# Design review: a nanobody against TusB

The target was TusB from Enterobacterales, a small subunit of the TusBCD complex that relays sulfur for tRNA modification.

Target sequence: MLYTVSRSPYQDDFNAMLGLISDTDDVLLIQNGVLLGINENRYLIELLRTGAGIYALEADIAARGLIEQISNRVQVIDYKGFVNLTVKHKQNFAW

The site centred on a surface loop and the strand that follows it, and the binder was a 113-residue nanobody.

Starting design: QVQLQESGGGLVQPGGSLRLSCAASGTLVSSVNMGWYRQAPGKERELVASIAYSGKLEYAESVEGRFTISRDNVKNTLYLQMNSLKPEDTAMYYCRDFFNKSWGQGTQVTVSS

The predicted pose of the binder on its target:
């Protein structure tokens, strides 16, 4: 499953999302969801513990001035990488 | 099929130095974010250092100023230079490819007088 996150969830929403994610899944951070990928964000550690790949769209990071704050544990991708990630999975789910 | 092979671990005295290597195949170290993790017995695996595809470096606070991550794009190899080693640096060290979600087998580092 590819989980696409476009906003920072509240704590209860986050726990529900974590309960669904496994190490065969990937998480794609877009729009305001890229804030989950910065080093100061406590929820990033929990996402990484799921074993899922954590990816963030370069354009959304740059638009928010976050290039230096994004964790190296999050792989930054362009639109080509986004398309490749969406075709890798049979299902995509928006949060 | 990404494969990561760590080497360079061993037994060293406090204050000593080691250089770890991670030879990669099936991916280019220049194209993905890579890192070094370590795990001491009974503890969770923790990030030590990472290098983004752009060259941006990040270090755990406990190793900053003592450890240096680098890569050789020609040899397709990731390095960790470890200086001023302390007993608390004793752990199994793992190479990580964040894009492909791949781990190496690990190399043991033991710092003991």
């Amino acid at each position: 499953m590819l989980y696409t996150v476009s906003r920072s969830p509240y704590q209860d929403d986050f726990n529900a999302m974590l309960g669904l994610i496994s190490d065969t899944d990937d998480v794609l951070l877009i729009q305001n969801g890229v804030l989950l990928g910065i080093n100061e964000n406590r929820y990033l550690i929990e996402l990484l513990r799921t074993g899922a790949g954590i990816y963030a769209l370069e354009a959304d990071i740059a638009a928010r001035g976050l290039i230096e704050q994004i964790s190296n544990r999050v792989q930054v991708i362009d639109y080509k990488g986004f398309v490749n990630l969406t075709v890798k999975h049979k299902q995509n789910f928006a949060w | 099929q990404v494969q990561l092979q760590e080497s360079g671990g061993g037994l060293v005295q406090p204050g000593g130095s080691l250089r770890l290597s991670c030879a990669a195949s099936g991916t280019l170290v220049s194209s993905v974010n890579m890192g070094w993790y370590r795990q001491a017995p009974g503890k969770e695996r923790e990030l030590v250092a990472s290098i983004a595809y752009s060259g941006k470096l990040e270090y755990a606070e406990s190793v900053e100023g003592r450890f240096t991550i680098s890569r050789d794009n020609v040899k397709n190899t990731l390095y960790l230079q470890m200086n001023s080693l302390k007993p608390e640096d004793t752990a199994m060290y793992y190479c990580r490819d964040f894009f492909n979600k791949s781990w190496g087998q690990g190399t043991q580092v033991t710092v003991s007088s």

Numbering is sequential along each chain and follows no antibody scheme. At the start, the binder's CDR2 lay along the target loop from Ile67 to Val74, CDR1 reached target Asn72 to Gln75, and CDR3 extended to target Tyr55 and an acidic patch around Asp26. Every structure and binding outcome here was computed, and nothing was measured. Each design was made from the best one so far, the incumbent, and compared with it.

## 1. N33Q+A52L+E58Y

In CDR1, Asn33 hydrogen-bonded to the backbone of target Asn72 and Val74. In CDR2, Ala52 grazed target Asn72, while binder Glu58 bonded to target Asn39 and the Asn72 backbone. Versus the incumbent, N33Q+A52L+E58Y was predicted to bind far worse. No reliable pose emerged. Three larger side chains may have crowded the loop, but this design could not separate their effects.

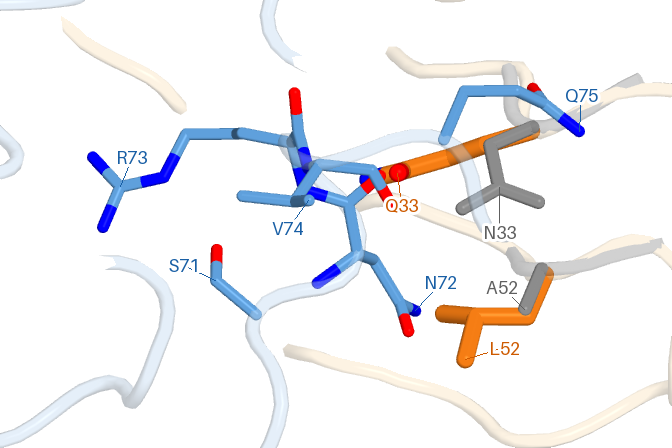
N33Q and A52L laid onto the earlier pose beside target Ser71 to Gln75, with old side chains gray, new ones orange and target residues blue. In every panel, a dashed line is a polar contact in that particular model; the discussion ignores those that don't recur across predictions.

## 2. L57D

Leu57 in CDR2 made only marginal contact with target Asn72. For L57D against the incumbent, the prediction was weaker binding. The variant could not be placed with confidence. So small a contact hardly explained the loss, although a new negative charge next to binder Glu58 may have unsettled CDR2.

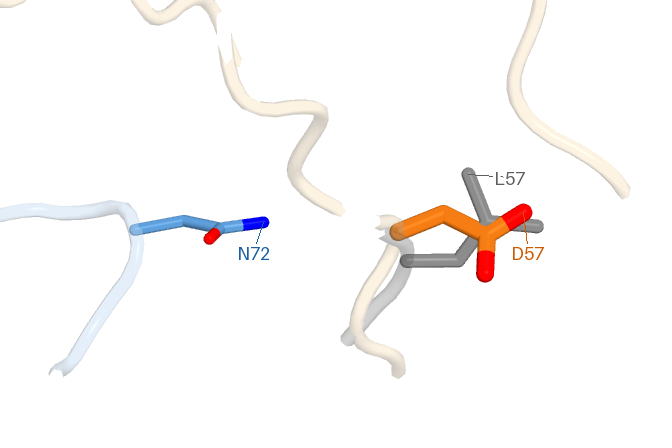
L57D beside target Asn72.

## 3. S50T

Ser50 in CDR2 rested against target Asn72 and hydrogen-bonded to it through both side chain and backbone. Predicted affinity after S50T stood above that of the incumbent, and the mutation was carried forward.

Thr50 kept the side-chain bond and the packing, though not the backbone bond. Binder Tyr37 gained a hydrogen bond to target Arg73, and binder Glu58 lost contact with target Ser71. Threonine retains the hydroxyl and adds a methyl group, which may have steadied it against Asn72.

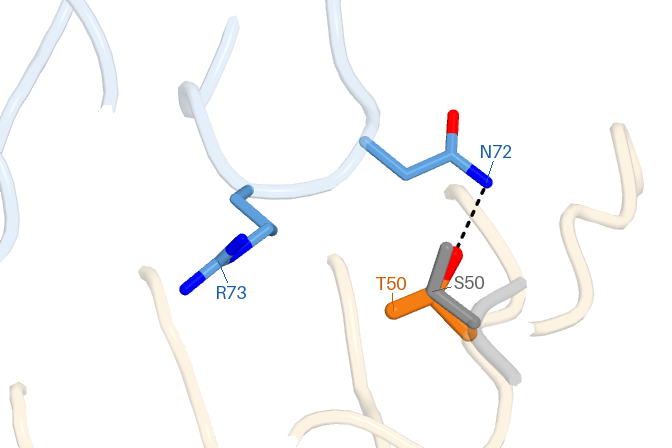
S50T with target Asn72 and Arg73.

## 4. A52L

Binder Ala52, which only brushed target Asn72, was now mutated alone. Binding-wise, the A52L variant was predicted to be severely impaired. It had no dependable pose, and the likeliest reading was that leucine needed more room than this position offered. The mutation could have been enough to explain design 1, although that did not clear the other two.

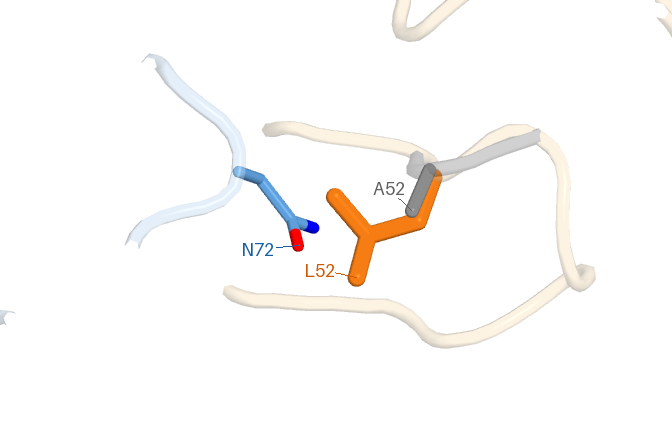
A52L laid onto the earlier pose, next to target Asn72.

## 5. L57T

Binder Leu57, at the fringe of target Asn72, was replaced by a smaller, neutral polar residue. With L57T, the binder was expected to grip the target less well. Thr57 made the same faint contact, and binder Lys56 gained a hydrogen bond to Asn72, so the contacts did not explain the result. Since aspartate also lost here, leucine may have supported the binder's own structure.

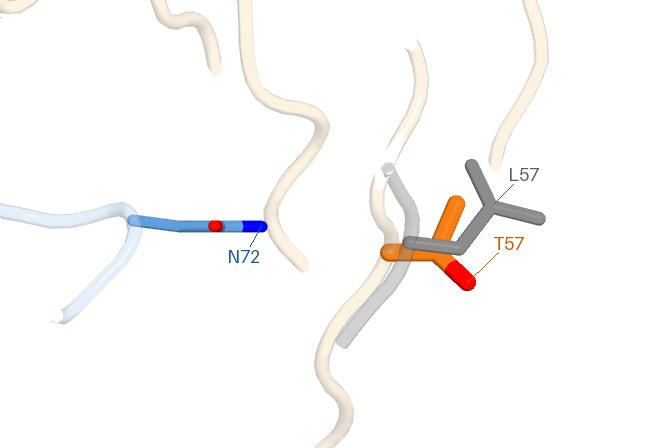
L57T beside target Asn72.

## 6. K56Q

The side chain of CDR2 Lys56 hydrogen-bonded to the backbone of target Ile67 and Ile70, and its own backbone bonded to target Asn72. Versus the incumbent, K56Q was computed to bind far worse. The complex was too uncertain for its contacts to be read. Glutamine can donate hydrogen bonds, but it probably lacked the reach and charge that suit lysine to a loop's exposed carbonyls.

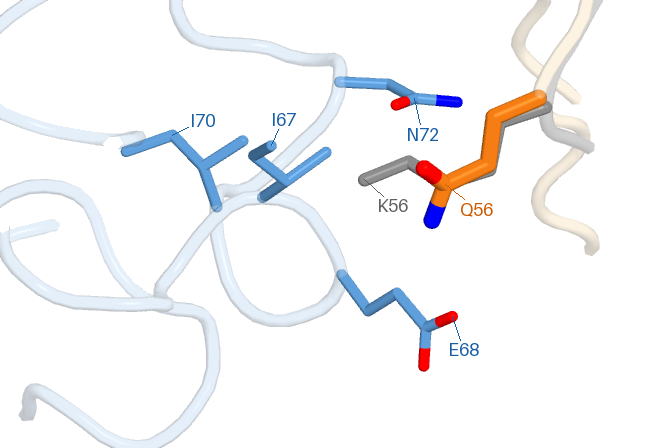
K56Q with target Ile67, Glu68, Ile70 and Asn72.

## 7. I51L

Ile51 in CDR2 had only a glancing contact with target Asn72. Set against the incumbent, I51L came out worse in predicted binding. Leu51 touched Asn72 just as lightly, but the bond from binder Tyr37 to target Arg73 disappeared. Moving the side chain's branch point may have altered the nanobody's internal packing and shifted its binding face.

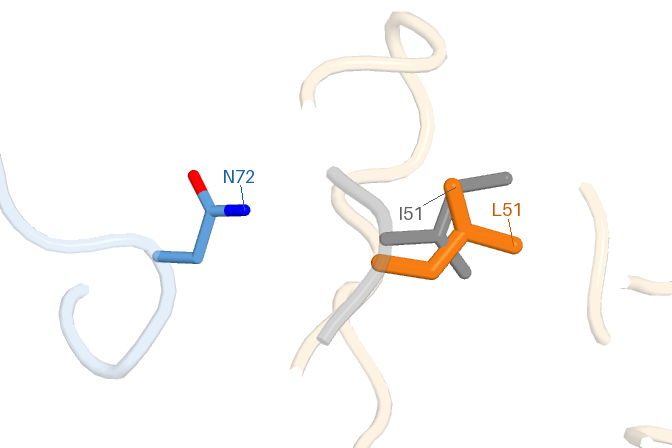
I51L near target Asn72.

## 8. E58T

Binder Glu58 bridged two target loops, hydrogen-bonding to Asn39 and to the backbone of Asn72, against which it also lay. Modelled affinity after E58T stood far below that of the incumbent. No trustworthy pose was found. Threonine is shorter and has no carboxylate, so it presumably could not span the same gap.

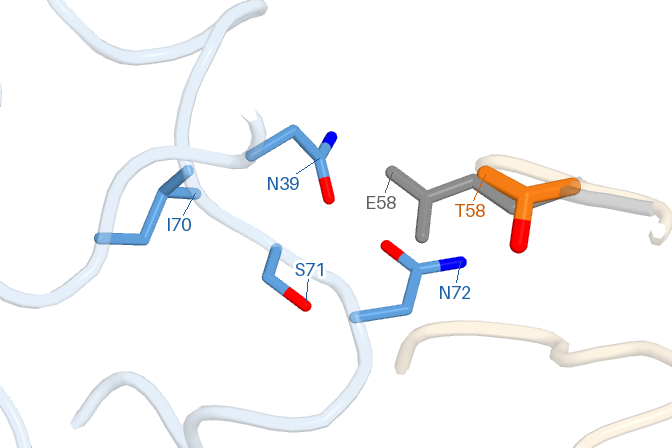
E58T laid onto the earlier pose, with target Asn39, Ile70, Ser71 and Asn72.

## 9. K56N

Binder Lys56, which reached the backbone of target Ile67 and Ile70, was this time exchanged for asparagine. In predicted binding, the K56N variant was heavily impaired. Its position on the target was unresolved. Two neutral amides had now failed here, suggesting that polarity alone could not replace lysine's length, its charge or both.

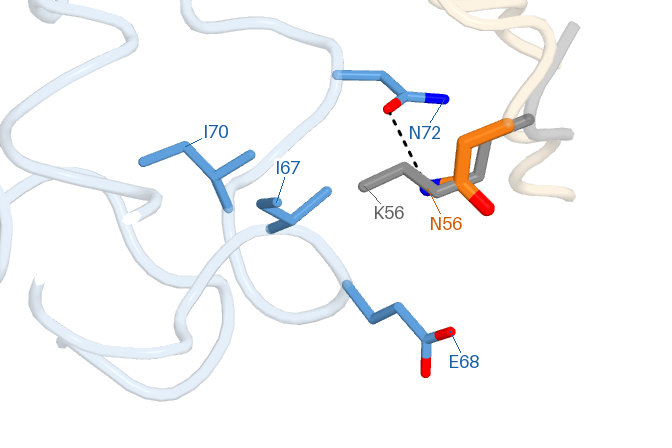
K56N with target Ile67, Glu68, Ile70 and Asn72.

## 10. F99L

Phe99 in CDR3 lay against target Tyr55, Gln75 and Ile77, and its backbone hydrogen-bonded to Tyr55. With F99L, the binder was predicted to grip the target better, and this design became the incumbent.

Leu99 kept the backbone bond and the contacts with Tyr55 and Gln75 but no longer reached Ile77. The bond from binder Tyr37 to target Arg73 also went, so it appeared dispensable. These losses did not account for the gain. Perhaps the smaller hydrophobic side chain fitted with less strain.

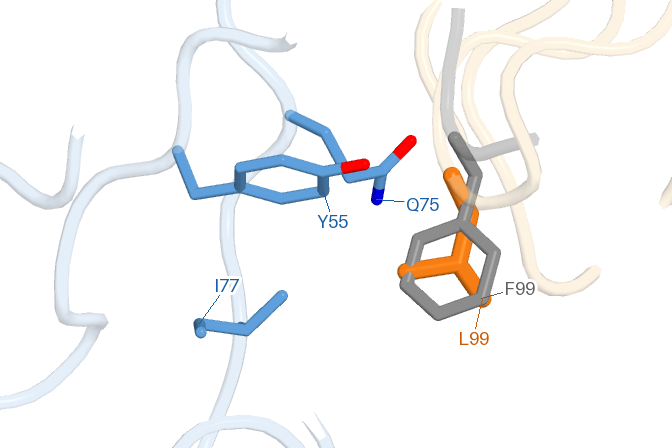
F99L with target Tyr55, Gln75 and Ile77.

## 11. S31R

Ser31 in CDR1 scarcely met target Gln75. Versus the incumbent, S31R was predicted to bind about equally well, and it was not kept. Arg31 remained just as peripheral and formed no salt bridge, which probably explained the lack of effect. A bond gained between binder Lys56 and the target Ile67 backbone brought no evident benefit.

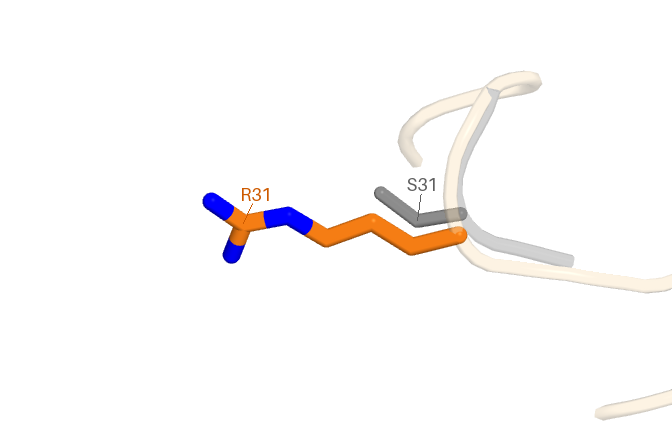
S31R, with no target residue close enough to be drawn.

## 12. T50A

Binder Thr50 sat against target Asn72 and hydrogen-bonded to it. For T50A against the incumbent, the computed result was much weaker binding. No convincing pose remained. Alanine lacks the hydroxyl shared by serine and threonine, which pointed to that hydrogen bond as important, though lost packing may have contributed.

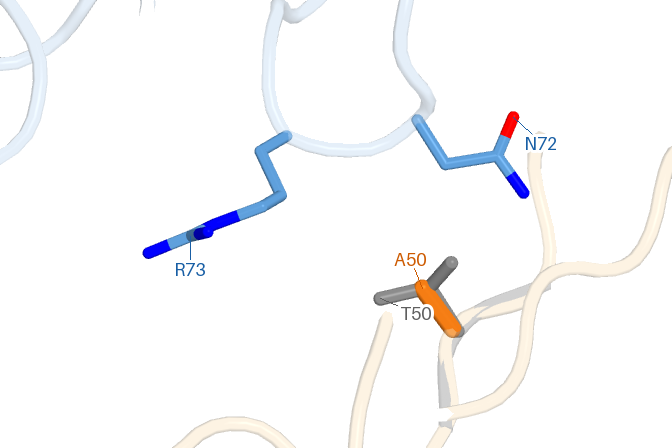
T50A laid onto the earlier pose, with target Asn72 and Arg73.

## 13. V29F+S31R+S54T

Val29 in CDR1 and Ser54 in CDR2 had no persistent target contact, and binder Ser31 only skimmed target Gln75. Predicted affinity after V29F+S31R+S54T stood above that of the incumbent, and all three mutations were carried forward.

Arg31 now formed a salt bridge with target Glu58, on a helix, and bonded through its backbone to Gln75. Thr54 settled against target Ile67, while Phe29 made no lasting contact. Binder Tyr53 also gained a hydrogen bond to target Glu58, and the backbone bond from binder position 50 to target Asn72 returned. Because S31R alone had been neutral, its companions may have helped position the arginine, but no single mutation could be credited.

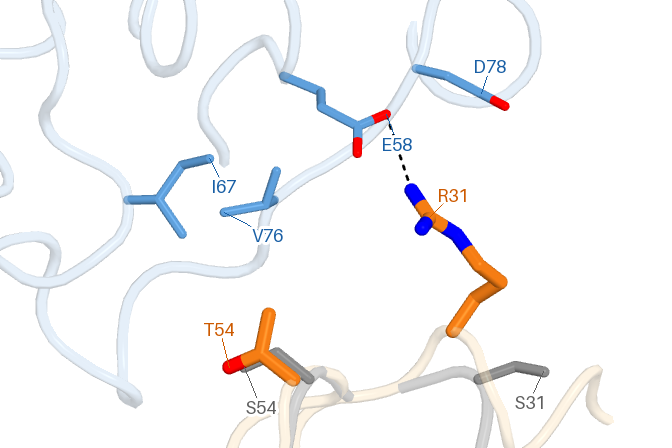
S31R and S54T with target Glu58, Ile67, Val76 and Asp78.

## 14. T50L

Binder Thr50 now held target Asn72 through its hydroxyl, its backbone and close packing. Binding-wise, the T50L variant was modelled as greatly impaired.

Leu50 touched target Asn72 and Arg73 but hydrogen-bonded to neither. Binder Tyr53 lost its bond to target Glu58, and binder Lys56 lost its packing against target Glu68 and its bond to the Ile70 backbone. New contacts, Lys56 against Asn72 and a salt bridge from binder Glu58 to Arg73, did not compensate. A bulky nonpolar group probably displaced CDR2 from its polar partners.

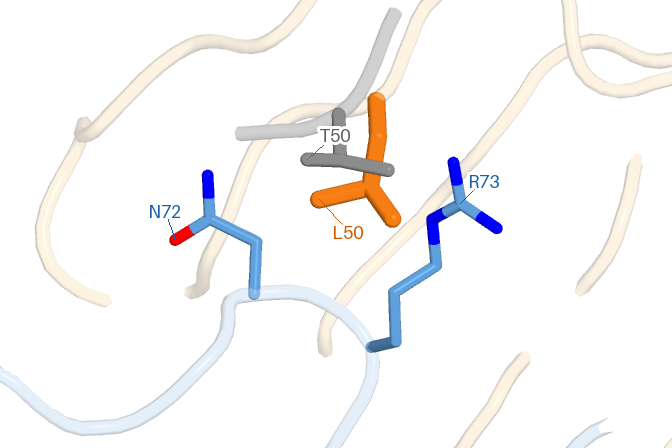
T50L with target Asn72 and Arg73.

## 15. N33R+Y53D+L57S

Binder Asn33 bonded to the backbone of target Asn72 and Val74. Binder Tyr53 bonded to target Glu58 and leaned on Val76, and binder Leu57 grazed Asn72. With N33R+Y53D+L57S, the binder was expected to grip the target far less well. It could not be reliably positioned. Each mutation was a plausible cause: arginine could crowd the backbone site, aspartate would face an acidic partner, and polar replacements for Leu57 had already fared poorly.

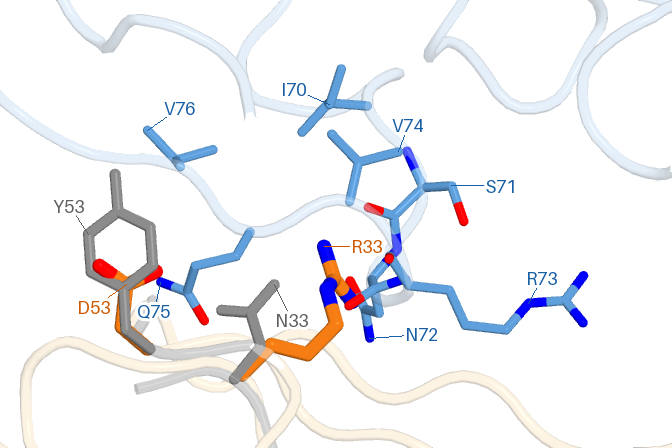
N33R and Y53D laid onto the earlier pose, along target Ile70 to Val76.

## 16. V32T+F98E+K101Y

Val32 in CDR1 lightly touched target Gln75, and Phe98 in CDR3 rested on target Arg73. Binder Lys101 formed a salt bridge with target Asp26, bonded to the backbone of Asp23 and Asp25 and lay against Gly53, although target Lys88 placed a like charge nearby. Versus the incumbent, V32T+F98E+K101Y was predicted to bind far worse. No credible pose was obtained. Removing the lysine from the acidic patch or the ring from Arg73 could have been responsible, but neither was tested alone.

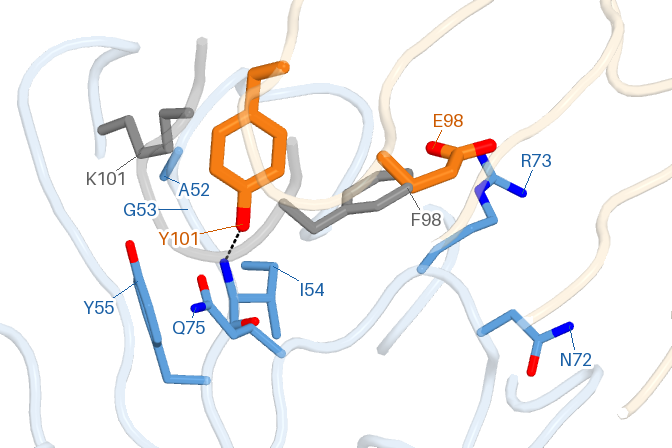
K101Y and F98E with target residues including Gly53, Tyr55, Arg73 and Gln75.

## The best design

Design 13 was the best overall. It carried V29F+S31R+S50T+S54T+F99L, had a confidently modelled interface and was predicted to bind far better than the starting nanobody.

Final sequence: QVQLQESGGGLVQPGGSLRLSCAASGTLFSRVNMGWYRQAPGKERELVATIAYTGKLEYAESVEGRFTISRDNVKNTLYLQMNSLKPEDTAMYYCRDFLNKSWGQGTQVTVSS

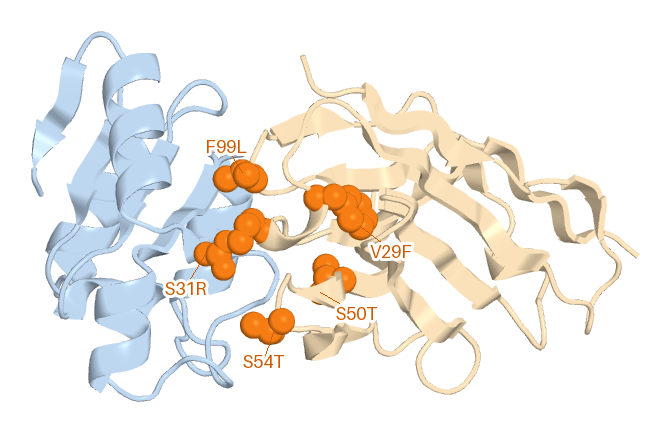
The whole final complex, with the target pale blue, the binder pale orange and the side chains that differ from the start as orange spheres.

## What TusB wanted from a binder

The predictions favored a precise polar fit around target Asn72 and its loop. On the binder, that meant a small hydroxyl side chain at 50, preferably threonine, lysine at 56 to reach the loop backbone, and glutamate at 58 to bridge to target Asn39. Binder Asn33, Phe98 and Lys101 also held their contacts from the starting design to the final one, but they were only mutated in combinations, so the evidence for each was weaker.

Around this core, the predictions preferred leucine to phenylalanine at binder position 99, against target Tyr55. They also favored binder Phe29, Arg31 and Thr54 as a set, with which the interface took in target Glu58 and added packing against Ile67.

They disfavored a bulky residue at binder position 52, loss of the hydroxyl at 50, and shorter neutral residues at 56 or 58. Binder Ile51 and Leu57 also did better than every replacement tried, so a faint contact with the target did not make a position safe to change.